# An antibody Fv against a DUF6881 domain-containing protein

Target, a DUF6881 domain-containing protein from Pseudomonadota: MEYIDVEWLHQDSNEPVRLVSELDHRRYEIRKLEFFSGGKVGFASQDRNSPGTELGNAEVPSLTEINESLEFNGISISSQTFEILWAAHAVPAA

Starting Fv, heavy (HC) and light (LC) chains, each numbered sequentially: VH: EVQLQQSGAELVKPGASVKLSCKASGYTFTRLIMYWVKQRPGQGPEWIGEIKPIIAYTKFNEKFKSKATLTVDKSSSTAYIQLSSLTSEDSAVYYCSSGPSGPDTGRAFYYWGQGTTLTVSS VL: DVVMTQTPKFLLVSAGDRVTITCKASQSVSNLVAWYQQKPGQSPKLLIYYASTRYTGVPDRFTGSGYGTDFTFTISAVQAEDLAVYFCQQGNSFPLTFGGGTKLEIK

Here is the predicted structure of the unmutated complex.
Amino acid sequence: MEYIDVEWLHQDSNEPVRLVSELDHRRYEIRKLEFFSGGKVGFASQDRNSPGTELGNAEVPSLTEINESLEFNGISISSQTFEILWAAHAVPAA
Amino acid sequence: EVQLQQSGAELVKPGASVKLSCKASGYTFTRLIMYWVKQRPGQGPEWIGEIKPIIAYTKFNEKFKSKATLTVDKSSSTAYIQLSSLTSEDSAVYYCSSGPSGPDTGRAFYYWGQGTTLTVSS
Amino acid sequence: DVVMTQTPKFLLVSAGDRVTITCKASQSVSNLVAWYQQKPGQSPKLLIYYASTRYTGVPDRFTGSGYGTDFTFTISAVQAEDLAVYFCQQGNSFPLTFGGGTKLEIK
């Protein structure tokens, strides 16, 4: 498992500004958090999603490739850091 | 020089699934968004959804969320749409389209494939 | 969903005429409007984005204007090759939405 935290640099309130992902060995997302500028956080897993947040059906490129674009700033994070964020934000909605 | 080459026309029966392809060339595949669009005769286009391959970011029109699955294969620079549980309402021309991803793009559809005609007939 | 109401649905004009097509958005879309040309049997082609910016290679007879909810697309002197369906599209809000189209025919 690999864990990444990607800042998405833009001024569009309808797109997330930060994506935090758990990736399998093929670099496919198996859990994801999407953070929006207004404080909304979306989540997605294989079992459940908040509205408007989806797991990608594509291989996530390396952080080196992601960071070549001025649009993004991504880093590796620990599984413990991911689990803290997941526990805080991936709460069931009504 | 940008080209989006789509797969050929499909004639399928109701209830089946179909997978349509869109091969991109002339640009770095991960740097642009790949859109999918449905257009029925005499109607305006409908945005189905998109993938931003550089971060595998996917967004759907809720109308199509259960109908369509969007995937990409970075190694072949090819995008796919799979349409399931087909009905006559799914008969249309399906386009792939790509455009820049960045703060100054306006989410316009810059490059278009030639379209794939899907006919769902009993 | 933002509804883009495009008028007129159909225009029959002579070469050299000025054509005006409008789109009204059901809520503000800022200047995030694009216009497309779709010739018979072809895919759409981008003409204008950001309401008024011509895409590369687009002739200057094609112009766009507007902000918020009211958008206008103009062909200053129609040529025979302009026979097509024209669409507006908003890029401000998801889902992205298109107008119903205007069919332009030349006498």
């Amino acid at each position: 498992m690999e864990y990444i935290d990607v800042e998405w640099l833009h001024q569009d309130s309808n797109e997330p500004v930060r994506l935090v992902s758990e990736l399998d060995h093929r670099r496919y997302e198996i859990r994801k958090l999407e953070f929006f500028s207004g404080g909304k956080v979306g989540f997605a897993s294989q079992d459940r999603n908040s509205p408007g947040t989806e797991l990608g059906n594509a291989e996530v490129p390396s952080l080196t490739e992601i960071n070549e674009s001025l649009e993004f700033n991504g880093i590796s994070i620990s599984s413990q850091t991911f689990e803290i964020l997941w526990a805080a934000h991936a709460v069931p909605a009504a | 020089e940008v080209q989006l080459q789509q797969s050929g026309a499909e004639l399928v029966k109701p209830g089946a699934s179909v997978k349509l392809s869109c091969k991109a060339s002339g640009y770095t595949f991960t740097r642009l968004i790949m859109y999918w669009v449905k257009q029925r005769p005499g109607q305006g286009p409908e945005w189905i959804g998109e993938i931003k391959p550089i971060i595998a970011y996917t967004k759907f029109n809720e109308k199509f969320k259960s109908k369509a699955t969007l995937t990409v294969d970075k190694s072949s620079s090819t995008a796919y749409i799979q349409l399931s549980s087909l009905t006559s309402e799914d008969s249309a021309v399906y386009y792939c389209s790509s455009g820049p991803s960045g703060p100054d793009t306006g989410r316009a559809f810059y490059y278009w494939g030639q379209g794939t005609t899907l006919t769902v007939s009993s | 969903d933002v509804v883009m109401t495009q008028t007129p649905k159909f225009l029959l004009v002579s070469a050299g005429d000025r054509v005006t097509i409008t789109c009204k958005a059901s809520q503000s879309v800022s200047n995030l409007v694009a216009w497309y040309q779709q010739k018979p049997g072809q895919s759409p082609k981008l003409l204008i984005y950001y309401a008024s910016t011509r895409y590369t290679g687009v002739p200057d007879r094609f112009t766009g204007s507007g902000y918020g909810t009211d958008f206008t697309f103009t062909i200053s002197a129609v040529q025979a090759e302009d026979l097509a369906v024209y669409f507006c599209q908003q890029g401000n809000s998801f889902p992205l939405t298109f107008g119903g189209g205007t069919k332009l025919e030349i006498k």

All structures and outcomes here are model predictions, and real binding may differ.

## Isoleucine at HC 53 and glutamine at HC 58

The first design had isoleucine in place of HC Pro53, which grazed target Glu59 and Pro61, and glutamine in place of HC Thr58, which grazed target Glu54, Gly56 and Asn57. It ranked higher and became the template. Ile53 made little contact, while Gln58 packed against target Gly56 and hydrogen-bonded to the Asn57 backbone. Either mutation could have been responsible.

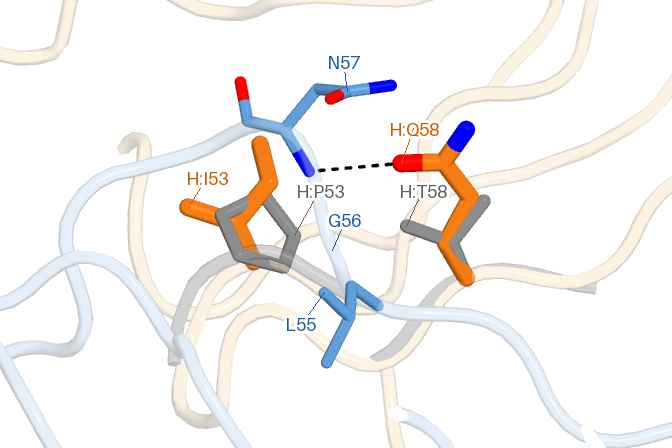
HC Ile53 and Gln58 with target Leu55, Gly56 and Asn57; old side chains are gray, new ones orange and target residues blue. Each close-up shows one of several predicted models, with close polar atoms joined by dashes; a bond that most other predictions lack is treated as absent in the text.

## Arginine at HC 52

HC Lys52 lay against target Trp8 and Phe72 and formed a salt bridge with Glu71. Arginine in its place was computed to be favorable and was carried forward. It kept the Trp8 and Glu71 contacts and added a salt bridge to target Glu15, probably because its broad guanidinium group could span both carboxylates.

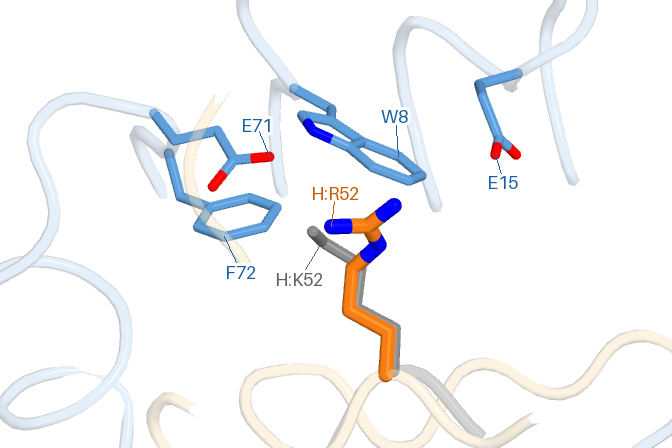
Arginine replacing HC Lys52, with target Trp8, Glu15, Glu71 and Phe72.

## Isoleucine at HC 52

With isoleucine in place of HC Arg52, which linked target Trp8, Glu15 and Glu71, the design ranked lower than the template. Isoleucine still packed against Trp8 but made no salt bridges, suggesting that hydrophobic contact supplied only part of what this acidic site needed.

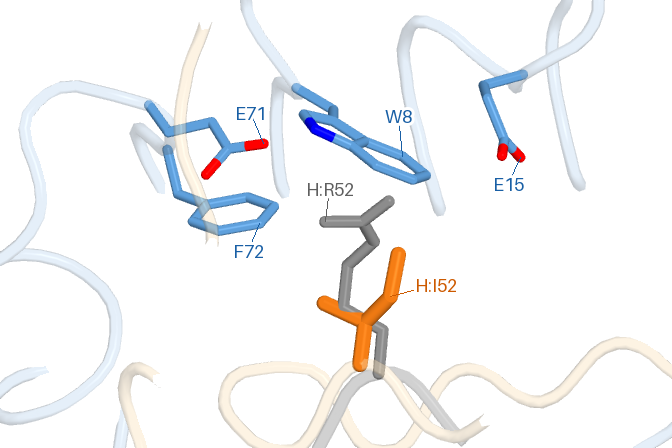
Isoleucine replacing HC Arg52, with target Trp8, Glu15, Glu71 and Phe72.

## Glycine at HC 52 and threonine at LC 93

Glycine in place of the same bridging HC Arg52 was paired with threonine in place of LC Ser93, which brushed target Asn14. The pair was computed to be strongly unfavorable, and the complex could not be modelled reliably. Losing arginine's charge and packing together was a plausible cause, although threonine was not tested alone.

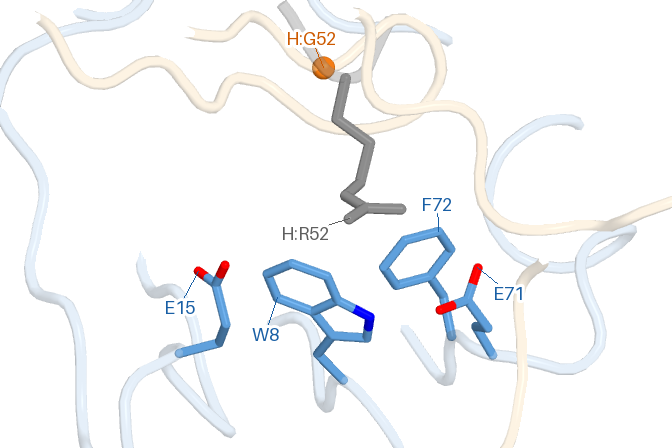
Glycine replacing HC Arg52, with target Trp8, Glu15, Glu71 and Phe72.

## Histidine at HC 56

HC Ala56 rested its methyl group on target Ala58 and Val60. Histidine in its place ranked far lower. The ring hydrogen-bonded to target Asn57 but lost Val60, and neighboring HC Gln58 lost its bond to the Asn57 backbone. The site seemed too tight for a ring.

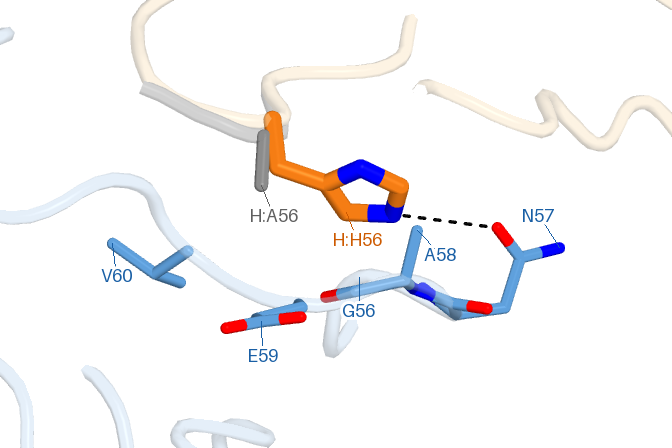
Histidine replacing HC Ala56, beside target residues Gly56 to Val60.

## Tryptophan at HC 30 and methionine at HC 55

This design carried tryptophan in place of HC Thr30, lightly touching target Glu65, and methionine in place of HC Ile55, packed against target Trp8, Ile66 and Phe72. It ranked far below the template. Trp30 lay on Glu65, Met55 exchanged Trp8 for target Val6, and HC Arg52 lost its bridge to Glu15. Either larger or longer side chain may have disturbed the fit.

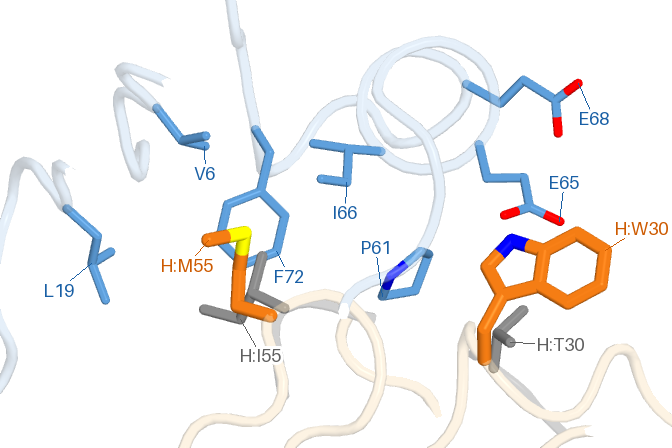
HC Trp30 and Met55, with target Val6, Glu65, Ile66 and Phe72.

## Asparagine at HC 58

Asparagine in place of HC Gln58, which contacted target Gly56 and the Asn57 backbone, left the ranking essentially unchanged, and the template was retained. The shorter amide only skimmed that loop, so glutamine's hydrogen bond apparently contributed little.

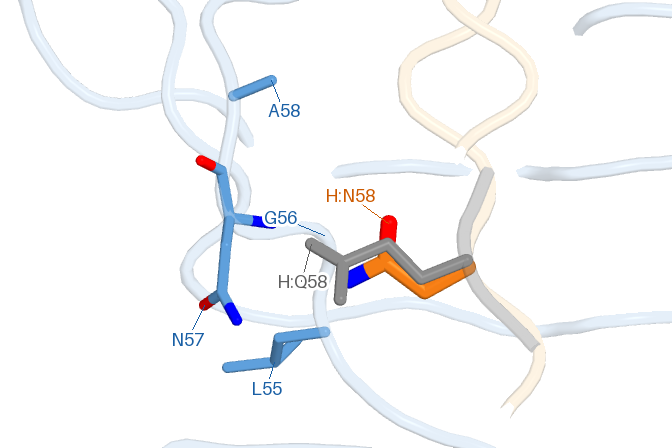
Asparagine replacing HC Gln58, beside target residues Leu55 to Ala58.

## Leucine at HC 56 and phenylalanine at HC 107

Leucine in place of HC Ala56, which sat on target Ala58 and Val60, came with phenylalanine in place of HC Arg107, which formed salt bridges with target Asp12 and Glu15. The combination was computed to be highly unfavorable. Leu56 kept alanine's contacts and added target Gly56, while Phe107 lay against the acids without balancing their charge. HC Arg52 also lost Glu15. Crowding and lost ion pairs could both have contributed.

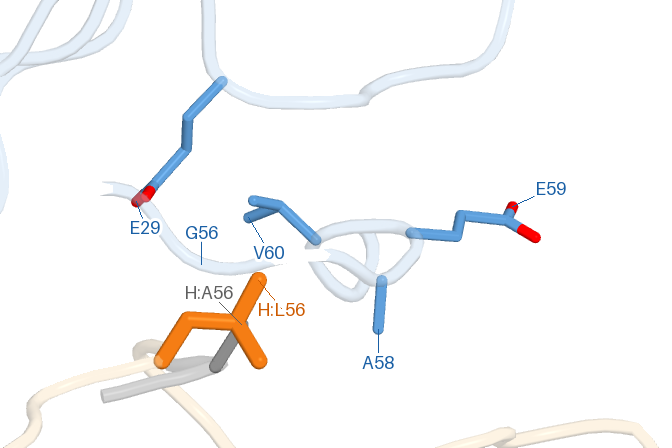
Leucine replacing HC Ala56, with target Gly56, Ala58 and Val60.

## Arginine at HC 56

Next came arginine in place of HC Ala56, the small partner of target Ala58 and Val60. The design ranked much lower. Arginine traded Val60 for target Pro61 and found no salt bridge despite nearby acids, again pointing to a size limit.

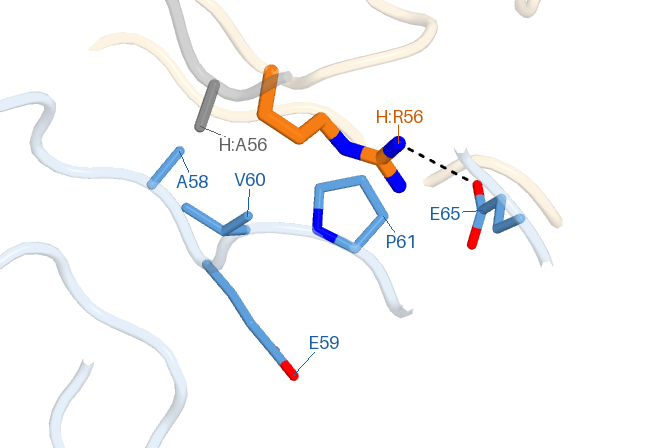
Arginine replacing HC Ala56, with target Ala58, Glu59, Val60, Pro61 and Glu65.

## Histidine at HC 59

HC Lys59 hydrogen-bonded to the backbone of target Asn14 and formed a salt bridge with Glu15. Histidine in its place was computed to be roughly neutral and was not adopted. It packed against Glu15 and hydrogen-bonded to it, which may have offset the lost ion pair.

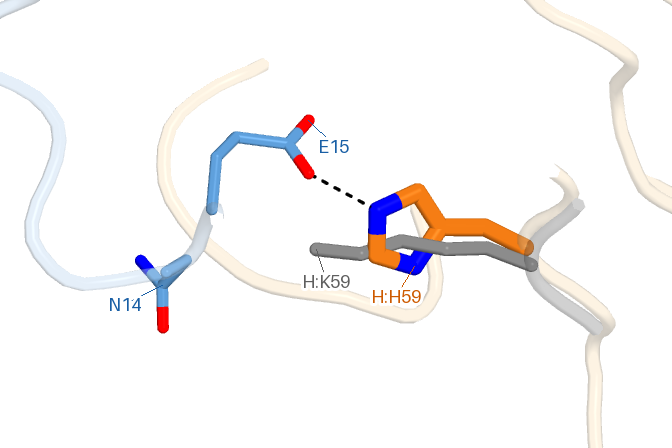
Histidine replacing HC Lys59, with target Asn14 and Glu15.

## Valine at HC 31 and leucine at HC 55

Valine in place of HC Arg31, which grazed target Glu68 and Ser69, was combined with leucine in place of HC Ile55, which lay on target Trp8, Ile66 and Phe72. The result ranked far lower. Val31 made no consistent contact, and Leu55 lost Ile66. The patch may have preferred isoleucine's branching, but removing a positive charge near Glu68 could also have mattered.

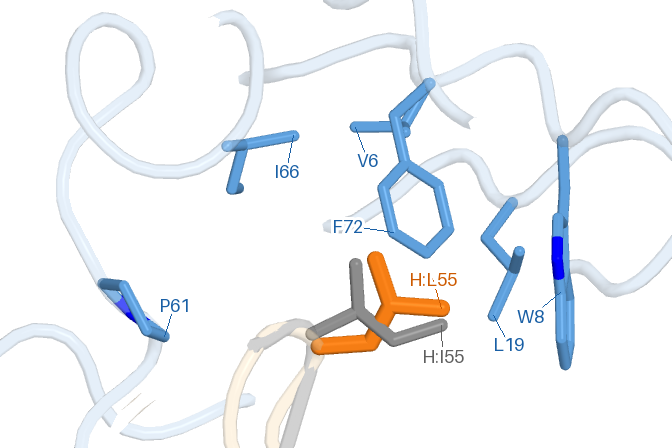
Leucine replacing HC Ile55, with target Trp8, Leu19, Ile66 and Phe72.

## Phenylalanine at HC 54

HC Ile54 packed against target Glu65, Ile66 and Phe72. Phenylalanine in its place was computed to be unfavorable. The ring exchanged Glu65 for target Ser69, while HC Ala56 lost Val60 and HC Lys59 lost its bonds to Asn14 and Glu15. The added bulk probably shifted the CDR-H2 loop.

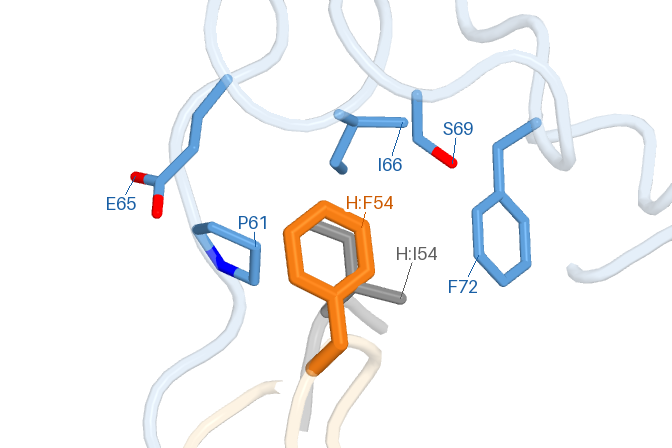
Phenylalanine replacing HC Ile54, with target Glu65, Ile66, Ser69 and Phe72.

## Histidine at HC 56 and asparagine at HC 101

Histidine in place of HC Ala56, on target Ala58 and Val60, returned with asparagine in place of HC Ser101, which just reached target Glu71. This design fell far below the template in rank. Asn101 remained peripheral, whereas His56 packed on the target loop and hydrogen-bonded to Asn57 and the Ala58 backbone. Histidine alone had fared similarly, so it probably accounted for the loss despite these added contacts.

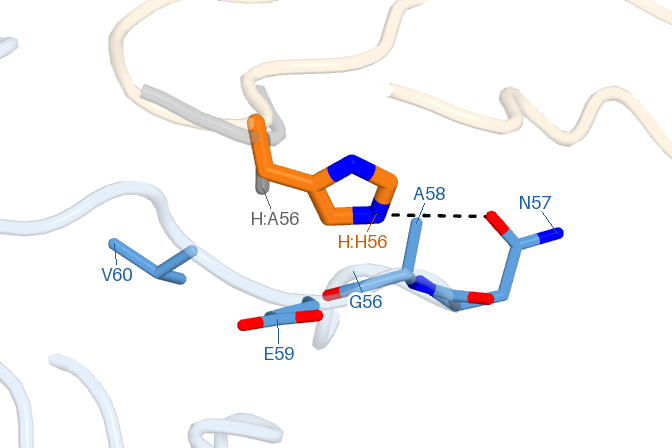
Histidine replacing HC Ala56, with target Gly56, Asn57, Ala58 and Val60.

## Histidine at HC 103

With histidine in place of HC Pro103, which made only glancing contact with target Glu71, the design ranked about level with the template, which was kept. Histidine packed against target Trp8, His10 and Asp12 and hydrogen-bonded to Glu15 and Glu71. However, HC Lys59 lost its bonds to Asn14 and Glu15, so gains and losses may have cancelled.

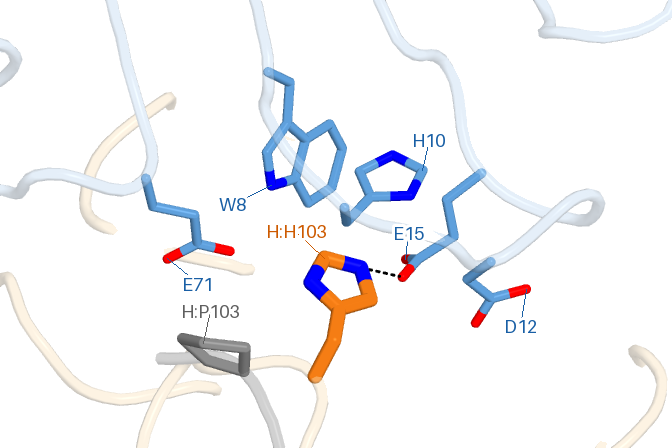
Histidine replacing HC Pro103, with target Trp8, His10, Asp12, Glu15 and Glu71.

## Lysine at HC 57 and serine at HC 102

Lysine in place of HC Tyr57, which packed against target Trp8 and Pro16, was joined by serine in place of HC Gly102, which brushed target Glu71. The pair was computed to be favorable and became the template. Lys57 kept Pro16 and formed a salt bridge with target Glu34, while Ser102 stayed marginal. The new ion pair was a plausible reason, though neither mutation was isolated.

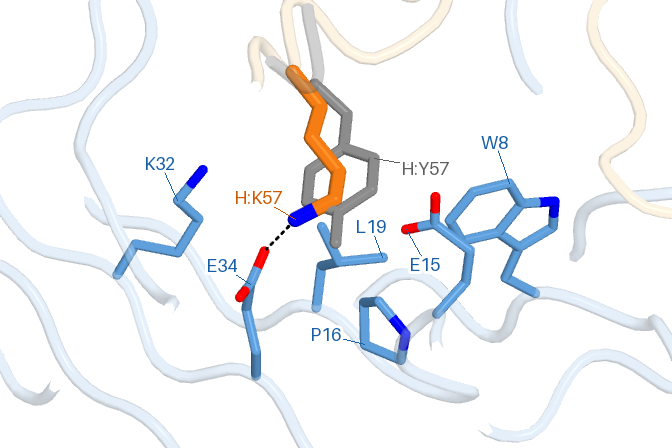
Lysine replacing HC Tyr57, with target Trp8, Pro16 and Glu34.

## Alanine at HC 104

HC Asp104 lay against target His10 and Gln11 and hydrogen-bonded to the Gln11 backbone. Alanine in its place ranked about the same and was not carried forward. It packed against target Trp8 and His10 instead, suggesting that the hydrogen bond was replaceable.

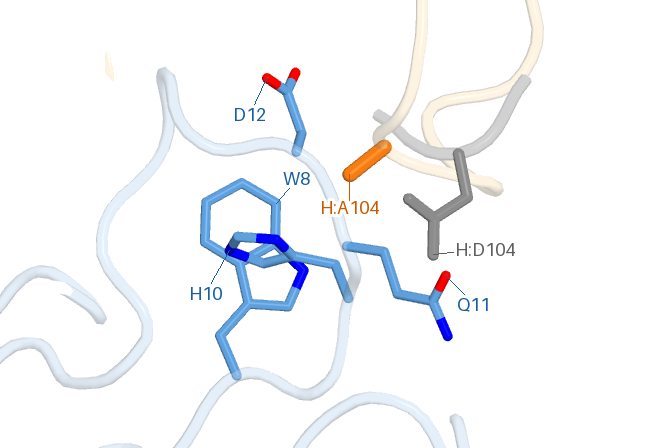
Alanine replacing HC Asp104, with target Trp8, His10, Gln11 and Asp12.

## Serine at HC 52 and glutamate at HC 103

In the current template, HC Arg52 contacted target Trp8 and Glu15, and HC Pro103 lay on target Trp8, His10, Asp12 and Glu15. Serine in place of Arg52 with glutamate in place of Pro103 was computed to be very unfavorable. Ser52 made no lasting contact, and Glu103 sat close to the like-charged Asp12. Both mutations made the binder more negative opposite an acidic surface, and either could have been costly.

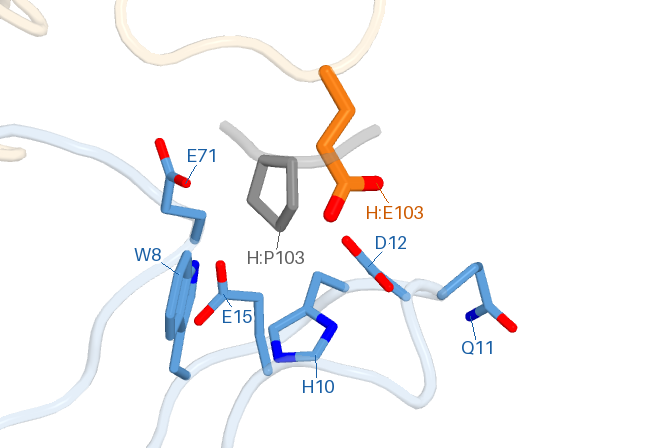
Glutamate replacing HC Pro103, with target Trp8, His10, Asp12 and Glu15.

## Tyrosine at HC 104

Tyrosine in place of HC Asp104, the partner of target His10 and Gln11, ranked lower. It had no stable contact with the target. Since alanine had been tolerated, the likely difficulty was fitting the large ring, more than losing the carboxylate.

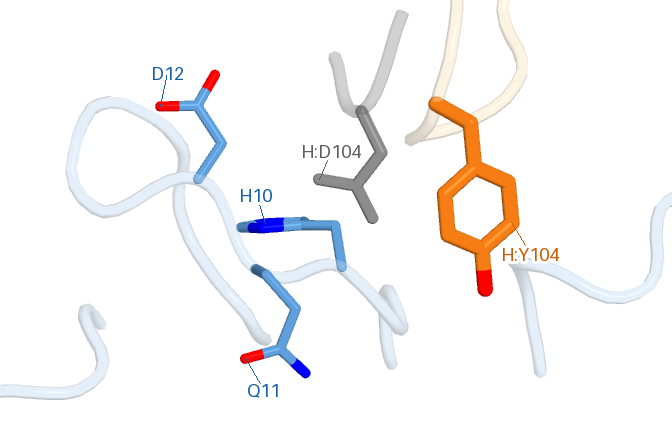
Tyrosine replacing HC Asp104, with target His10, Gln11 and Asp12.

## The final design and the target's preferences

The best design ranked far above the starting Fv and had a confidently predicted interface. It carried HC Arg52, Ile53, Lys57, Gln58 and Ser102, with the LC unchanged.

Final sequences: VH: EVQLQQSGAELVKPGASVKLSCKASGYTFTRLIMYWVKQRPGQGPEWIGEIRIIIAKQKFNEKFKSKATLTVDKSSSTAYIQLSSLTSEDSAVYYCSSGPSSPDTGRAFYYWGQGTTLTVSS VL: DVVMTQTPKFLLVSAGDRVTITCKASQSVSNLVAWYQQKPGQSPKLLIYYASTRYTGVPDRFTGSGYGTDFTFTISAVQAEDLAVYFCQQGNSFPLTFGGGTKLEIK

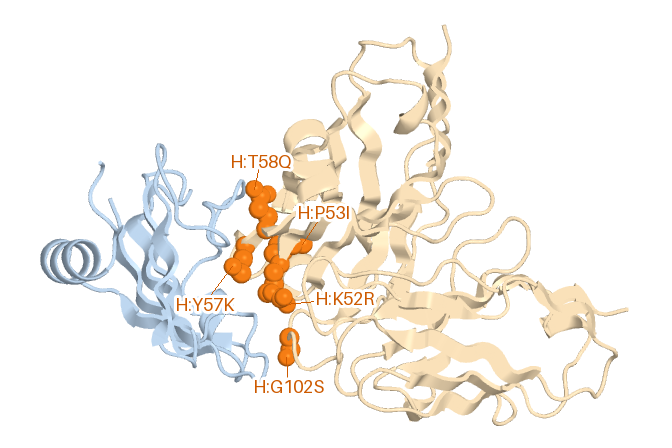
The final complex, with the target pale blue, the binder pale orange and the side chains that differ from the start as orange spheres.

The predictions favored positive charge facing the target's acids. The clearest case was arginine at HC 52, which combined packing on Trp8 with a salt bridge to Glu15. In the final model, HC Lys57 paired with target Glu34, HC Lys59 with Glu15, HC Arg107 with Asp12 and HC Arg31 with Glu68. Framework HC Lys65 and Lys74 reached target Glu54 and Glu65, while LC Asn92 and Phe94 contacted target Asn14.

Close packing by CDR-H2 carried the hydrophobic part of the interface. The predictions favored isoleucine at HC 54 and 55, against the patch around target Trp8, Leu19, Ile66 and Phe72, although alternatives at 55 were tested only in pairs. They also favored alanine at HC 56, where every design with a larger residue ranked far lower. There was more latitude at HC 58, which accepted either amide, at HC 59 and 103, which accepted histidine, and at HC 104, which accepted alanine.

The predictions argued against bulk at HC 56, aromatic rings at HC 54 or 104, an uncharged residue at HC 52 and, less certainly, an acid at HC 103 beside target Asp12.